# Nanobody variants against an SRPBCC domain-containing protein

The target is an SRPBCC domain-containing protein from the Terrabacteria group.

Target sequence: MPDILHELTIAADTDAVYEALVTPEGLAQWWTQDVQATPQTGGAVVLGFRRRSFTIEAEVECLDPGHMVAWICTGGHPEWVGTRISFMISRTPDRTQVNLSHTGWASADGMLPRCSFDWARYLLSLKSYLETGEGRPHRA

Starting nanobody, numbered sequentially along the chain: QLQLVESGGGLVQAGGSLRLSCTASGSATDMGWFRQGPGKEREFVAVINVDGDTTYYVDSVKGRFTISRDNAKNTLYLQMNSLKSEDTAVYYCAAVVEDDLFFIYWGKGTRVTVSS

Every structure here, and every gain, loss or lack of change in binding, is computed rather than measured.

## 1. What does D30V + Y56H do to the starting nanobody?

Prediction: Computed binding goes down sharply. In the binder's first binding loop, CDR1, D30 forms a salt bridge with target R121, which valine can only rest against. Binder Y56, just past CDR2, touches target H6, E7, A120 and L124. Histidine keeps a hydrogen bond to H6 and reaches target L8, but loses tyrosine's packing and its bond to the E7 backbone. Either mutation could be responsible. The start remains the template, the best design so far, on which each new variant is built.

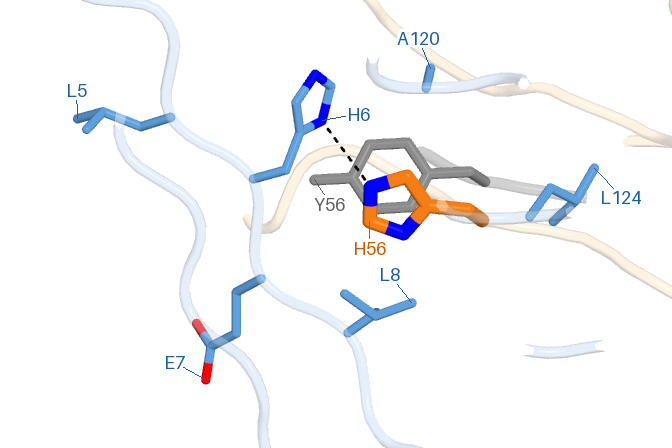
Y56H near target H6, E7, L8, A120 and L124, with the old side chain gray, the new one orange and target residues blue. These views use one predicted model apiece and draw its polar contacts as dashes; the discussion ignores those that don't recur across predictions.

## 2. How does V96F fare at the base of CDR3?

Prediction: The modelled interaction gets much weaker. Binder V96 sits against F117 and R121 on a target helix. With phenylalanine, no reliable bound arrangement emerges, so there are no new contacts to examine. The ring may be too bulky for the space, and the template keeps valine.

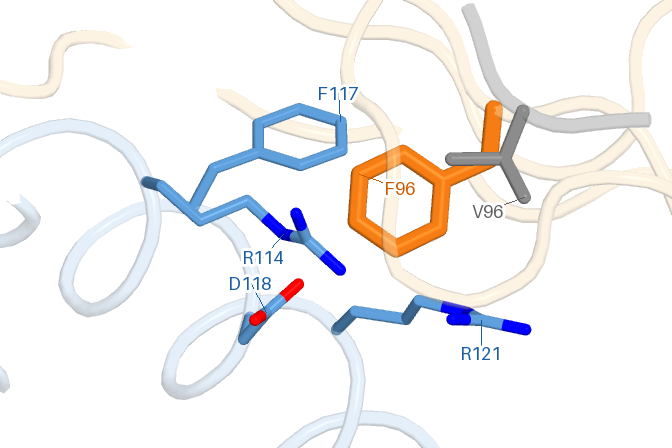
V96F beside target R114, F117, D118 and R121.

## 3. What follows from enlarging two side chains with V47I + L101W?

Prediction: Computed binding stays about level. At the edge of CDR2, binder V47 touches target F117 and A120, and isoleucine adds R121 and L124. In CDR3, L101 only grazes the target, whereas tryptophan lies against target F49 and F54 and makes a backbone hydrogen bond to R114. The added contact brings no clear advantage, and neither mutation is kept.

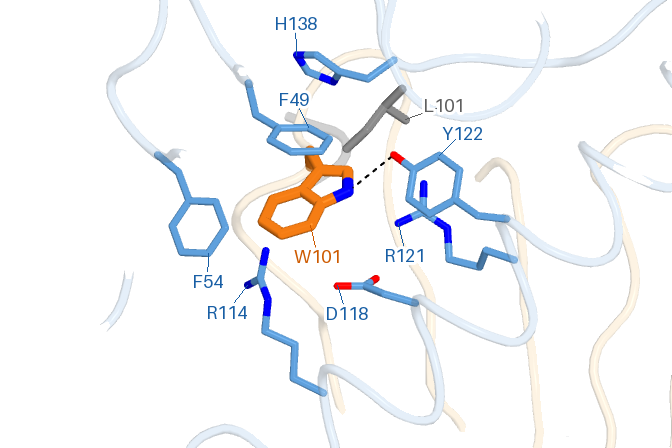
L101W among target F49, F54, R114, R121 and H138.

## 4. What happens when D100N removes a charge from CDR3?

Prediction: Computed binding goes down. Binder D100 forms a salt bridge with R50 in a target loop, while the neutral asparagine finds no lasting partner. Binder F44, in the framework, also loses contact with target S116 and F117. The charge may help seat CDR3 in this template, which retains aspartate.

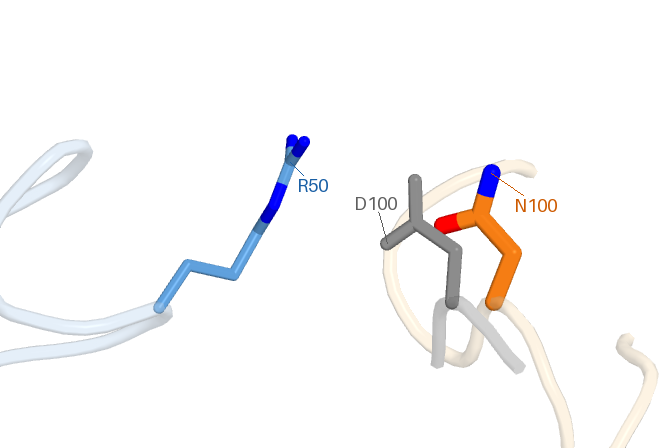
D100N next to target R50.

## 5. What does lengthening two acids with D30E + D100E do?

Prediction: A much weaker modelled interaction results. Binder E30 keeps the salt bridge to target R121 and adds one to R136, but binder E100 loses the bridge to target R50 and hardly meets it. Framework residues F34 and F44 also give up some packing. Charge is conserved, so side-chain reach probably matters, though this pair cannot show at which position. The template is unchanged.

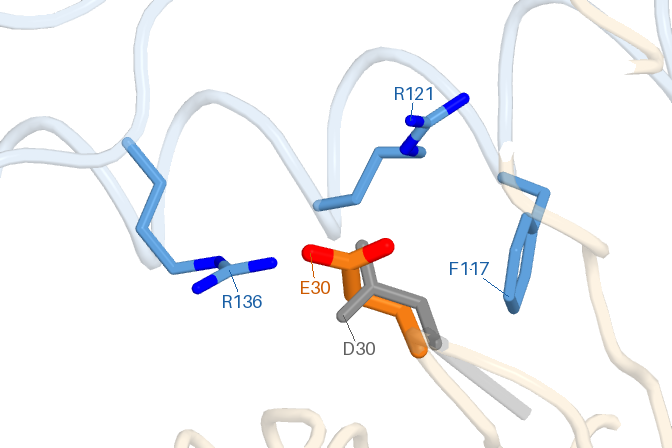
D30E with target F117, R121 and R136.

## 6. How does D53M + Y56T compare with the template?

Prediction: Computed binding goes down steeply. Binder position 53, in CDR2, has no stable contact as either aspartate or methionine. Threonine at 56 still bonds to the backbone of target E7 and touches L124, but loses target H6 and A120. The missing ring is the likelier cause, since tyrosine spans a target strand and helix, although this variant does not isolate it. Both mutations are dropped.

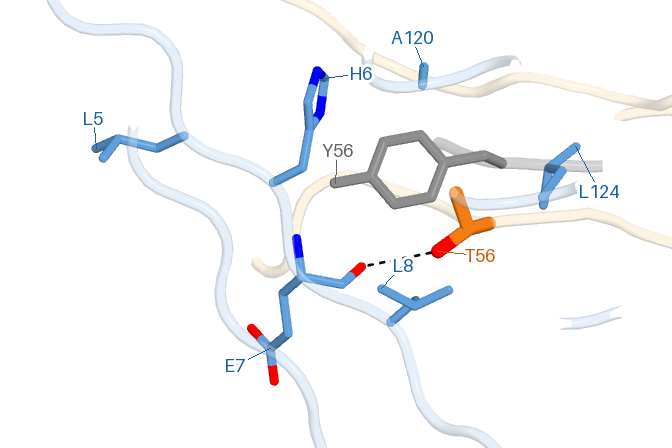
Y56T near target H6, E7, A120 and L124.

## 7. What is the effect of F102Q in CDR3?

Prediction: The modelled interaction becomes far weaker. Binder F102 nestles against target F49, R50 and F54 and makes a backbone hydrogen bond to R114. Glutamine merely brushes R114, and the nanobody shifts on the target. A polar amide is probably a poor partner for this largely aromatic patch, so the template keeps F102.

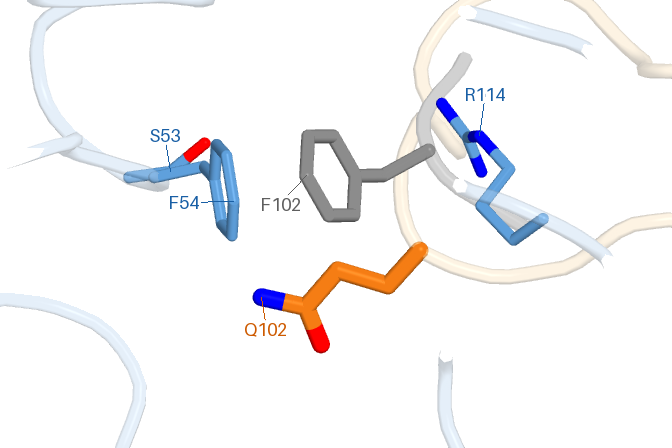
F102Q near target S53, F54 and R114, with the old binder laid onto the new pose.

## 8. What does D30E do on its own?

Prediction: Computed binding goes down. Glutamate preserves the salt bridge to target R121 and gains another to R136, while binder F34 loses target P113 and binder F44 loses target S116. Those same losses accompany the neutral variant 3, so the contacts do not readily explain the decline. An extra salt bridge is no guarantee of improvement, and D30 stays. The larger drop in variant 5 suggests that D100E carries its own cost.

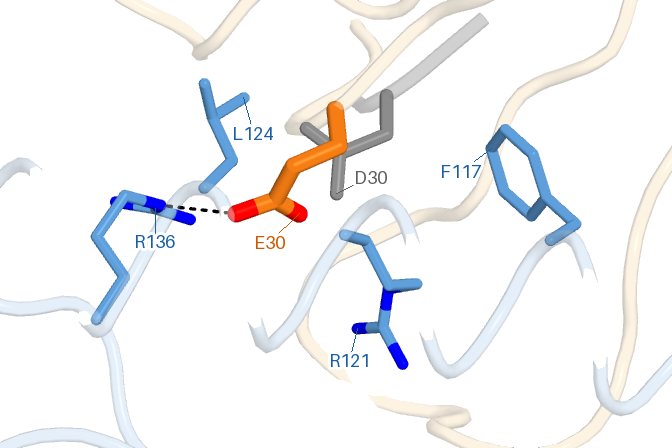
D30E alongside target F117, R121, L124 and R136.

## 9. What comes of shortening two side chains with T54S + E98D?

Prediction: The modelled interaction gets stronger. In CDR2, serine retains little of threonine's contact with target L124, and CDR3 position 98 has no steady partner before or after. Elsewhere, binder L101 meets target R50, binder F103 makes a backbone hydrogen bond to target R114, and binder W106 reaches target P113. CDR3 may settle more favorably, even though its D100 loses the salt bridge to R50. Neither mutation can be credited alone, and both enter the template.

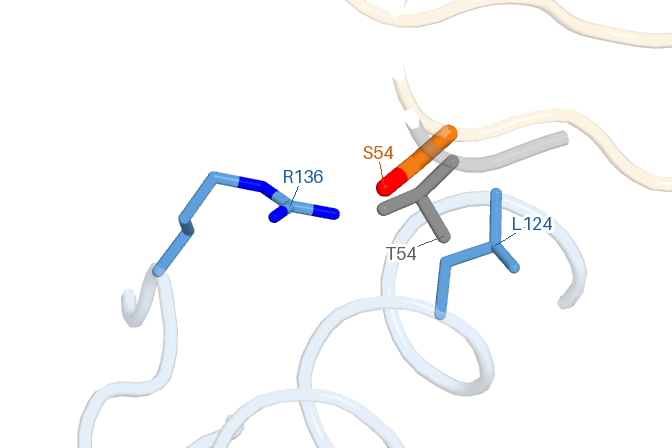
T54S beside target L124 and R136.

## 10. How does the new template respond to F102L?

Prediction: Computed binding is essentially unchanged. In this template, binder F102 lies against target F54 and M111, and leucine keeps both contacts. Its backbone hydrogen bond to target R114 disappears, but binder D100 and L101 form their own. A sizeable hydrophobic side chain appears sufficient here, aromatic or not. With no clear gain, F102 remains.

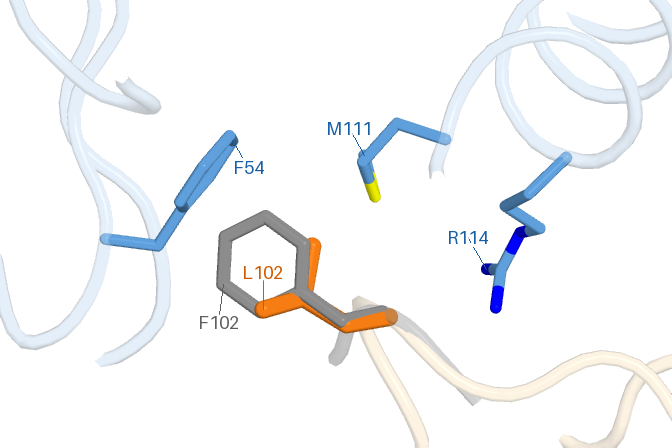
F102L with target F54, M111 and R114.

## 11. What happens with Y56S?

Prediction: The modelled interaction weakens greatly. Binder Y56 hydrogen-bonds to target H6 and the E7 backbone while covering A120 and L124. Serine manages only a faint contact with E7. A hydroxyl group apparently does little without the ring that positions it and supplies nonpolar surface. The template retains tyrosine.

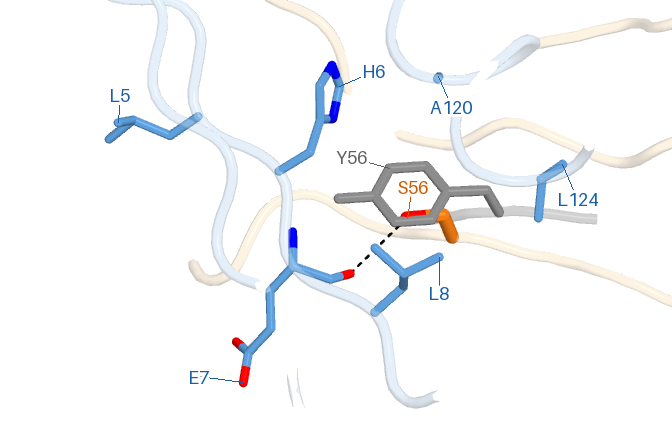
Y56S near target H6, E7, A120 and L124.

## 12. How do the neighboring mutations F102Q + F103Y fare?

Prediction: Computed binding goes down. Glutamine at binder position 102 gives up the packing against target F54 and M111, and both mutated positions lose their backbone hydrogen bonds to target R114. Binder L101 also parts from target R50. This fits a need for hydrophobic character at 102, though F103Y may contribute. Neither is carried forward.

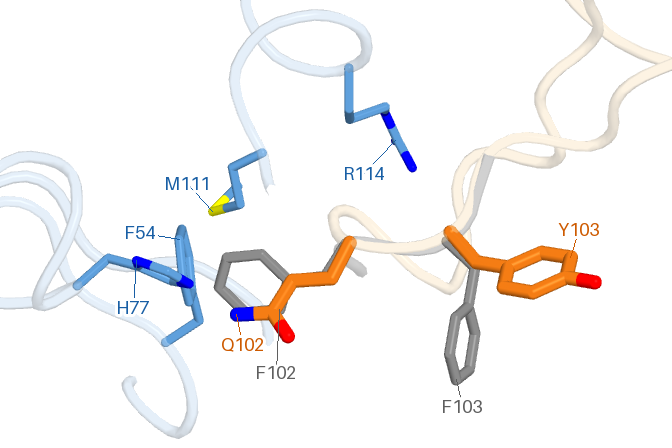
F102Q + F103Y among target F54, H77, M111 and R114.

## 13. What does adding a charge to CDR2 with G52D do?

Prediction: Computed binding goes up. Binder G52 has no lasting contact, whereas aspartate forms a salt bridge with R136 in a target loop. Binder D100 and L101 also gain backbone hydrogen bonds to target R114, and binder K62 bonds to the backbone of target E7. A well-placed acid facing the arginine is the simplest explanation. G52D joins the template.

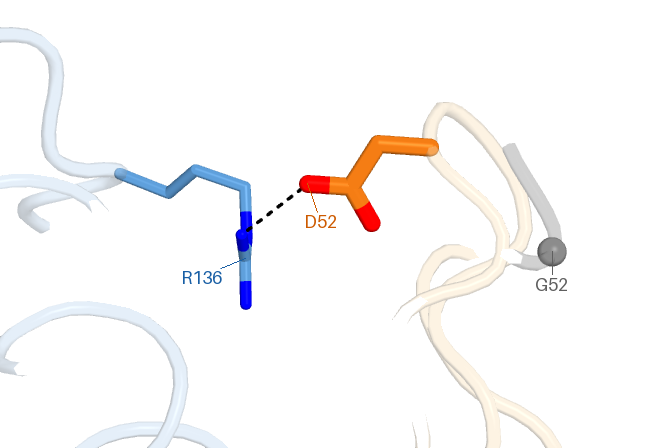
G52D next to target R136, with the old binder laid onto the new pose.

## 14. What is the result of V96A + V97D?

Prediction: The modelled interaction is far weaker. Binder V96 fits against target R114, F117 and R121, while its neighbor V97 only skims R114. The variant cannot be placed on the target with confidence, so any explanation is tentative. Alanine may leave a gap, or aspartate may disturb the base of CDR3. Together with variant 2, this suggests a narrow size preference at 96. Both valines stay.

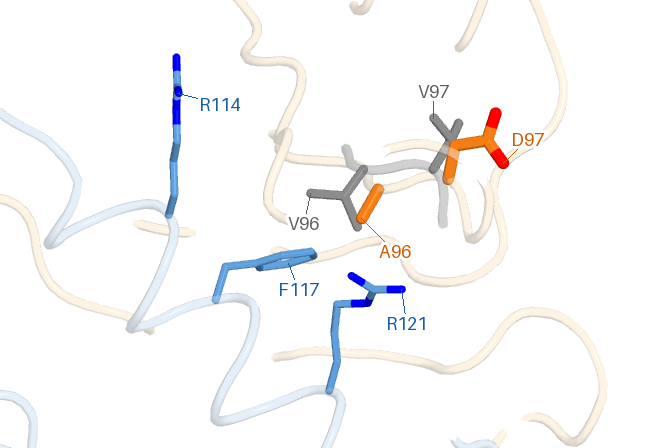
V96A + V97D beside target R114, F117 and R121.

## 15. Where does Y56Q + F103Y leave the interaction?

Prediction: Computed binding goes down by a large margin. Glutamine at binder position 56 retains target A120, L124 and the E7 backbone bond, but loses both packing and hydrogen bonding with H6. Binder position 103 keeps its backbone bond to target R114. The contacts point toward the loss of H6, without excluding a cost from F103Y. The template stands.

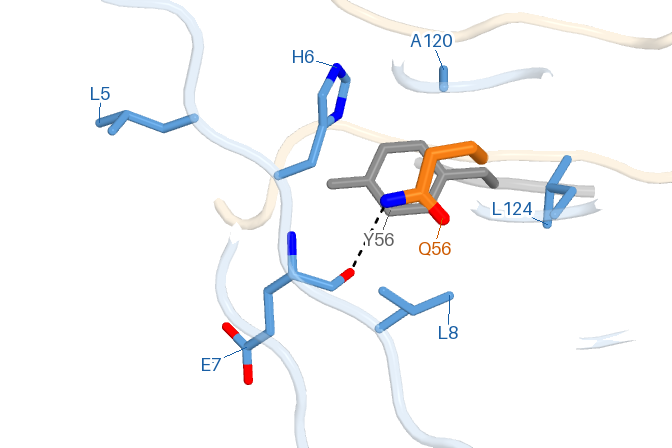
Y56Q with target H6, E7, A120 and L124.

## 16. How does F103E + I104L fare near the end of CDR3?

Prediction: The modelled interaction grows stronger. Leucine at binder position 104 keeps isoleucine's contacts with target R114 and F117 and adds P113. Binder E103 preserves the backbone hydrogen bond to R114, with no salt bridge evident. Better leucine packing or attraction toward the arginine could help, but the effects are not separated. Both mutations enter the template, although binder K62 loses its bond to target E7 and binder D98 loses a salt bridge that the previous template makes with target R121.

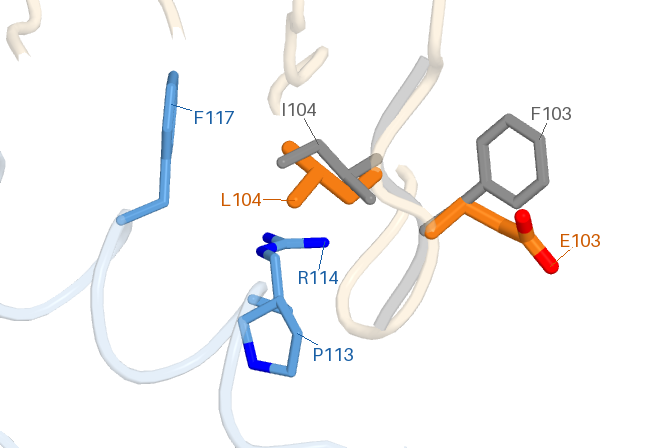
F103E + I104L near target P113, R114 and F117.

## 17. What does Y56S + L101Q do to this template?

Prediction: Computed binding goes down. Serine at binder position 56 holds only target L124, losing H6, E7 and A120. Binder L101 rests on target F49 and R50 and makes a backbone hydrogen bond to R114, while glutamine leaves only glancing contacts. Binder E103 loses its bond to R114 too. Both mutations remove nonpolar packing, so both may contribute, and neither is kept.

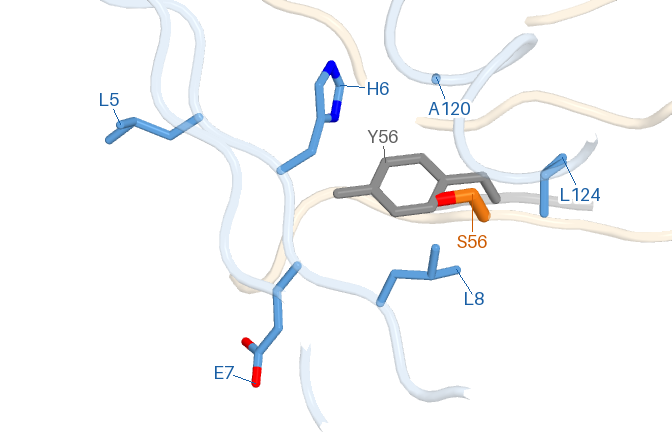
Y56S alongside target H6, E7, A120 and L124.

## What the target wants from a binder

The best design carries G52D + T54S + E98D + F103E + I104L. Its predicted binding is far stronger than that of the start, and its interface is modelled with confidence.

Final nanobody: QLQLVESGGGLVQAGGSLRLSCTASGSATDMGWFRQGPGKEREFVAVINVDDDSTYYVDSVKGRFTISRDNAKNTLYLQMNSLKSEDTAVYYCAAVVDDDLFELYWGKGTRVTVSS

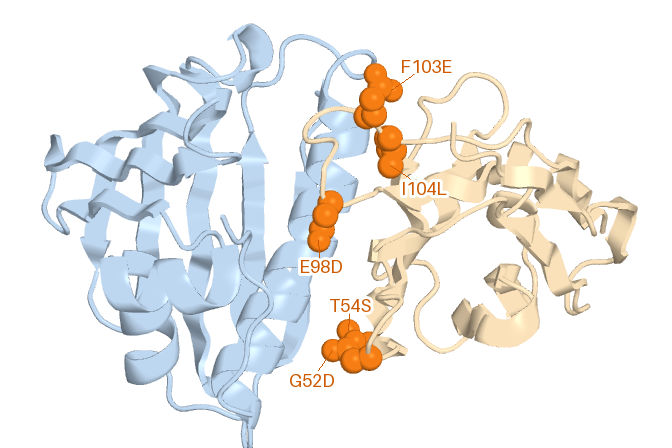
The final complex, with the target pale blue, the binder pale orange and side chains that differ from the start as orange spheres.

The predictions favor hydrophobic cover over the target's helical surface around P113, F117 and A120, supplied by binder F34, F44, V47, V96, L104 and W106. They favor tyrosine at binder position 56, linking target H6 and E7 to A120 and L124, and phenylalanine or leucine at 102, against target F54 and M111.

Around this core, they favor aspartates at binder positions 30 and 52, facing target R121 and R136 respectively, and a CDR3 shaped to offer target R114 backbone hydrogen bonds from positions 100, 101 and 103. T54S + E98D and F103E + I104L are supported only as pairs.

The predictions argue against replacing binder Y56, enlarging V96, combining V96A + V97D, placing glutamine at 102, lengthening D30, or exchanging D100 for asparagine or glutamate. On this target, they reward side chains of suitable size and reach more consistently than additional contacts.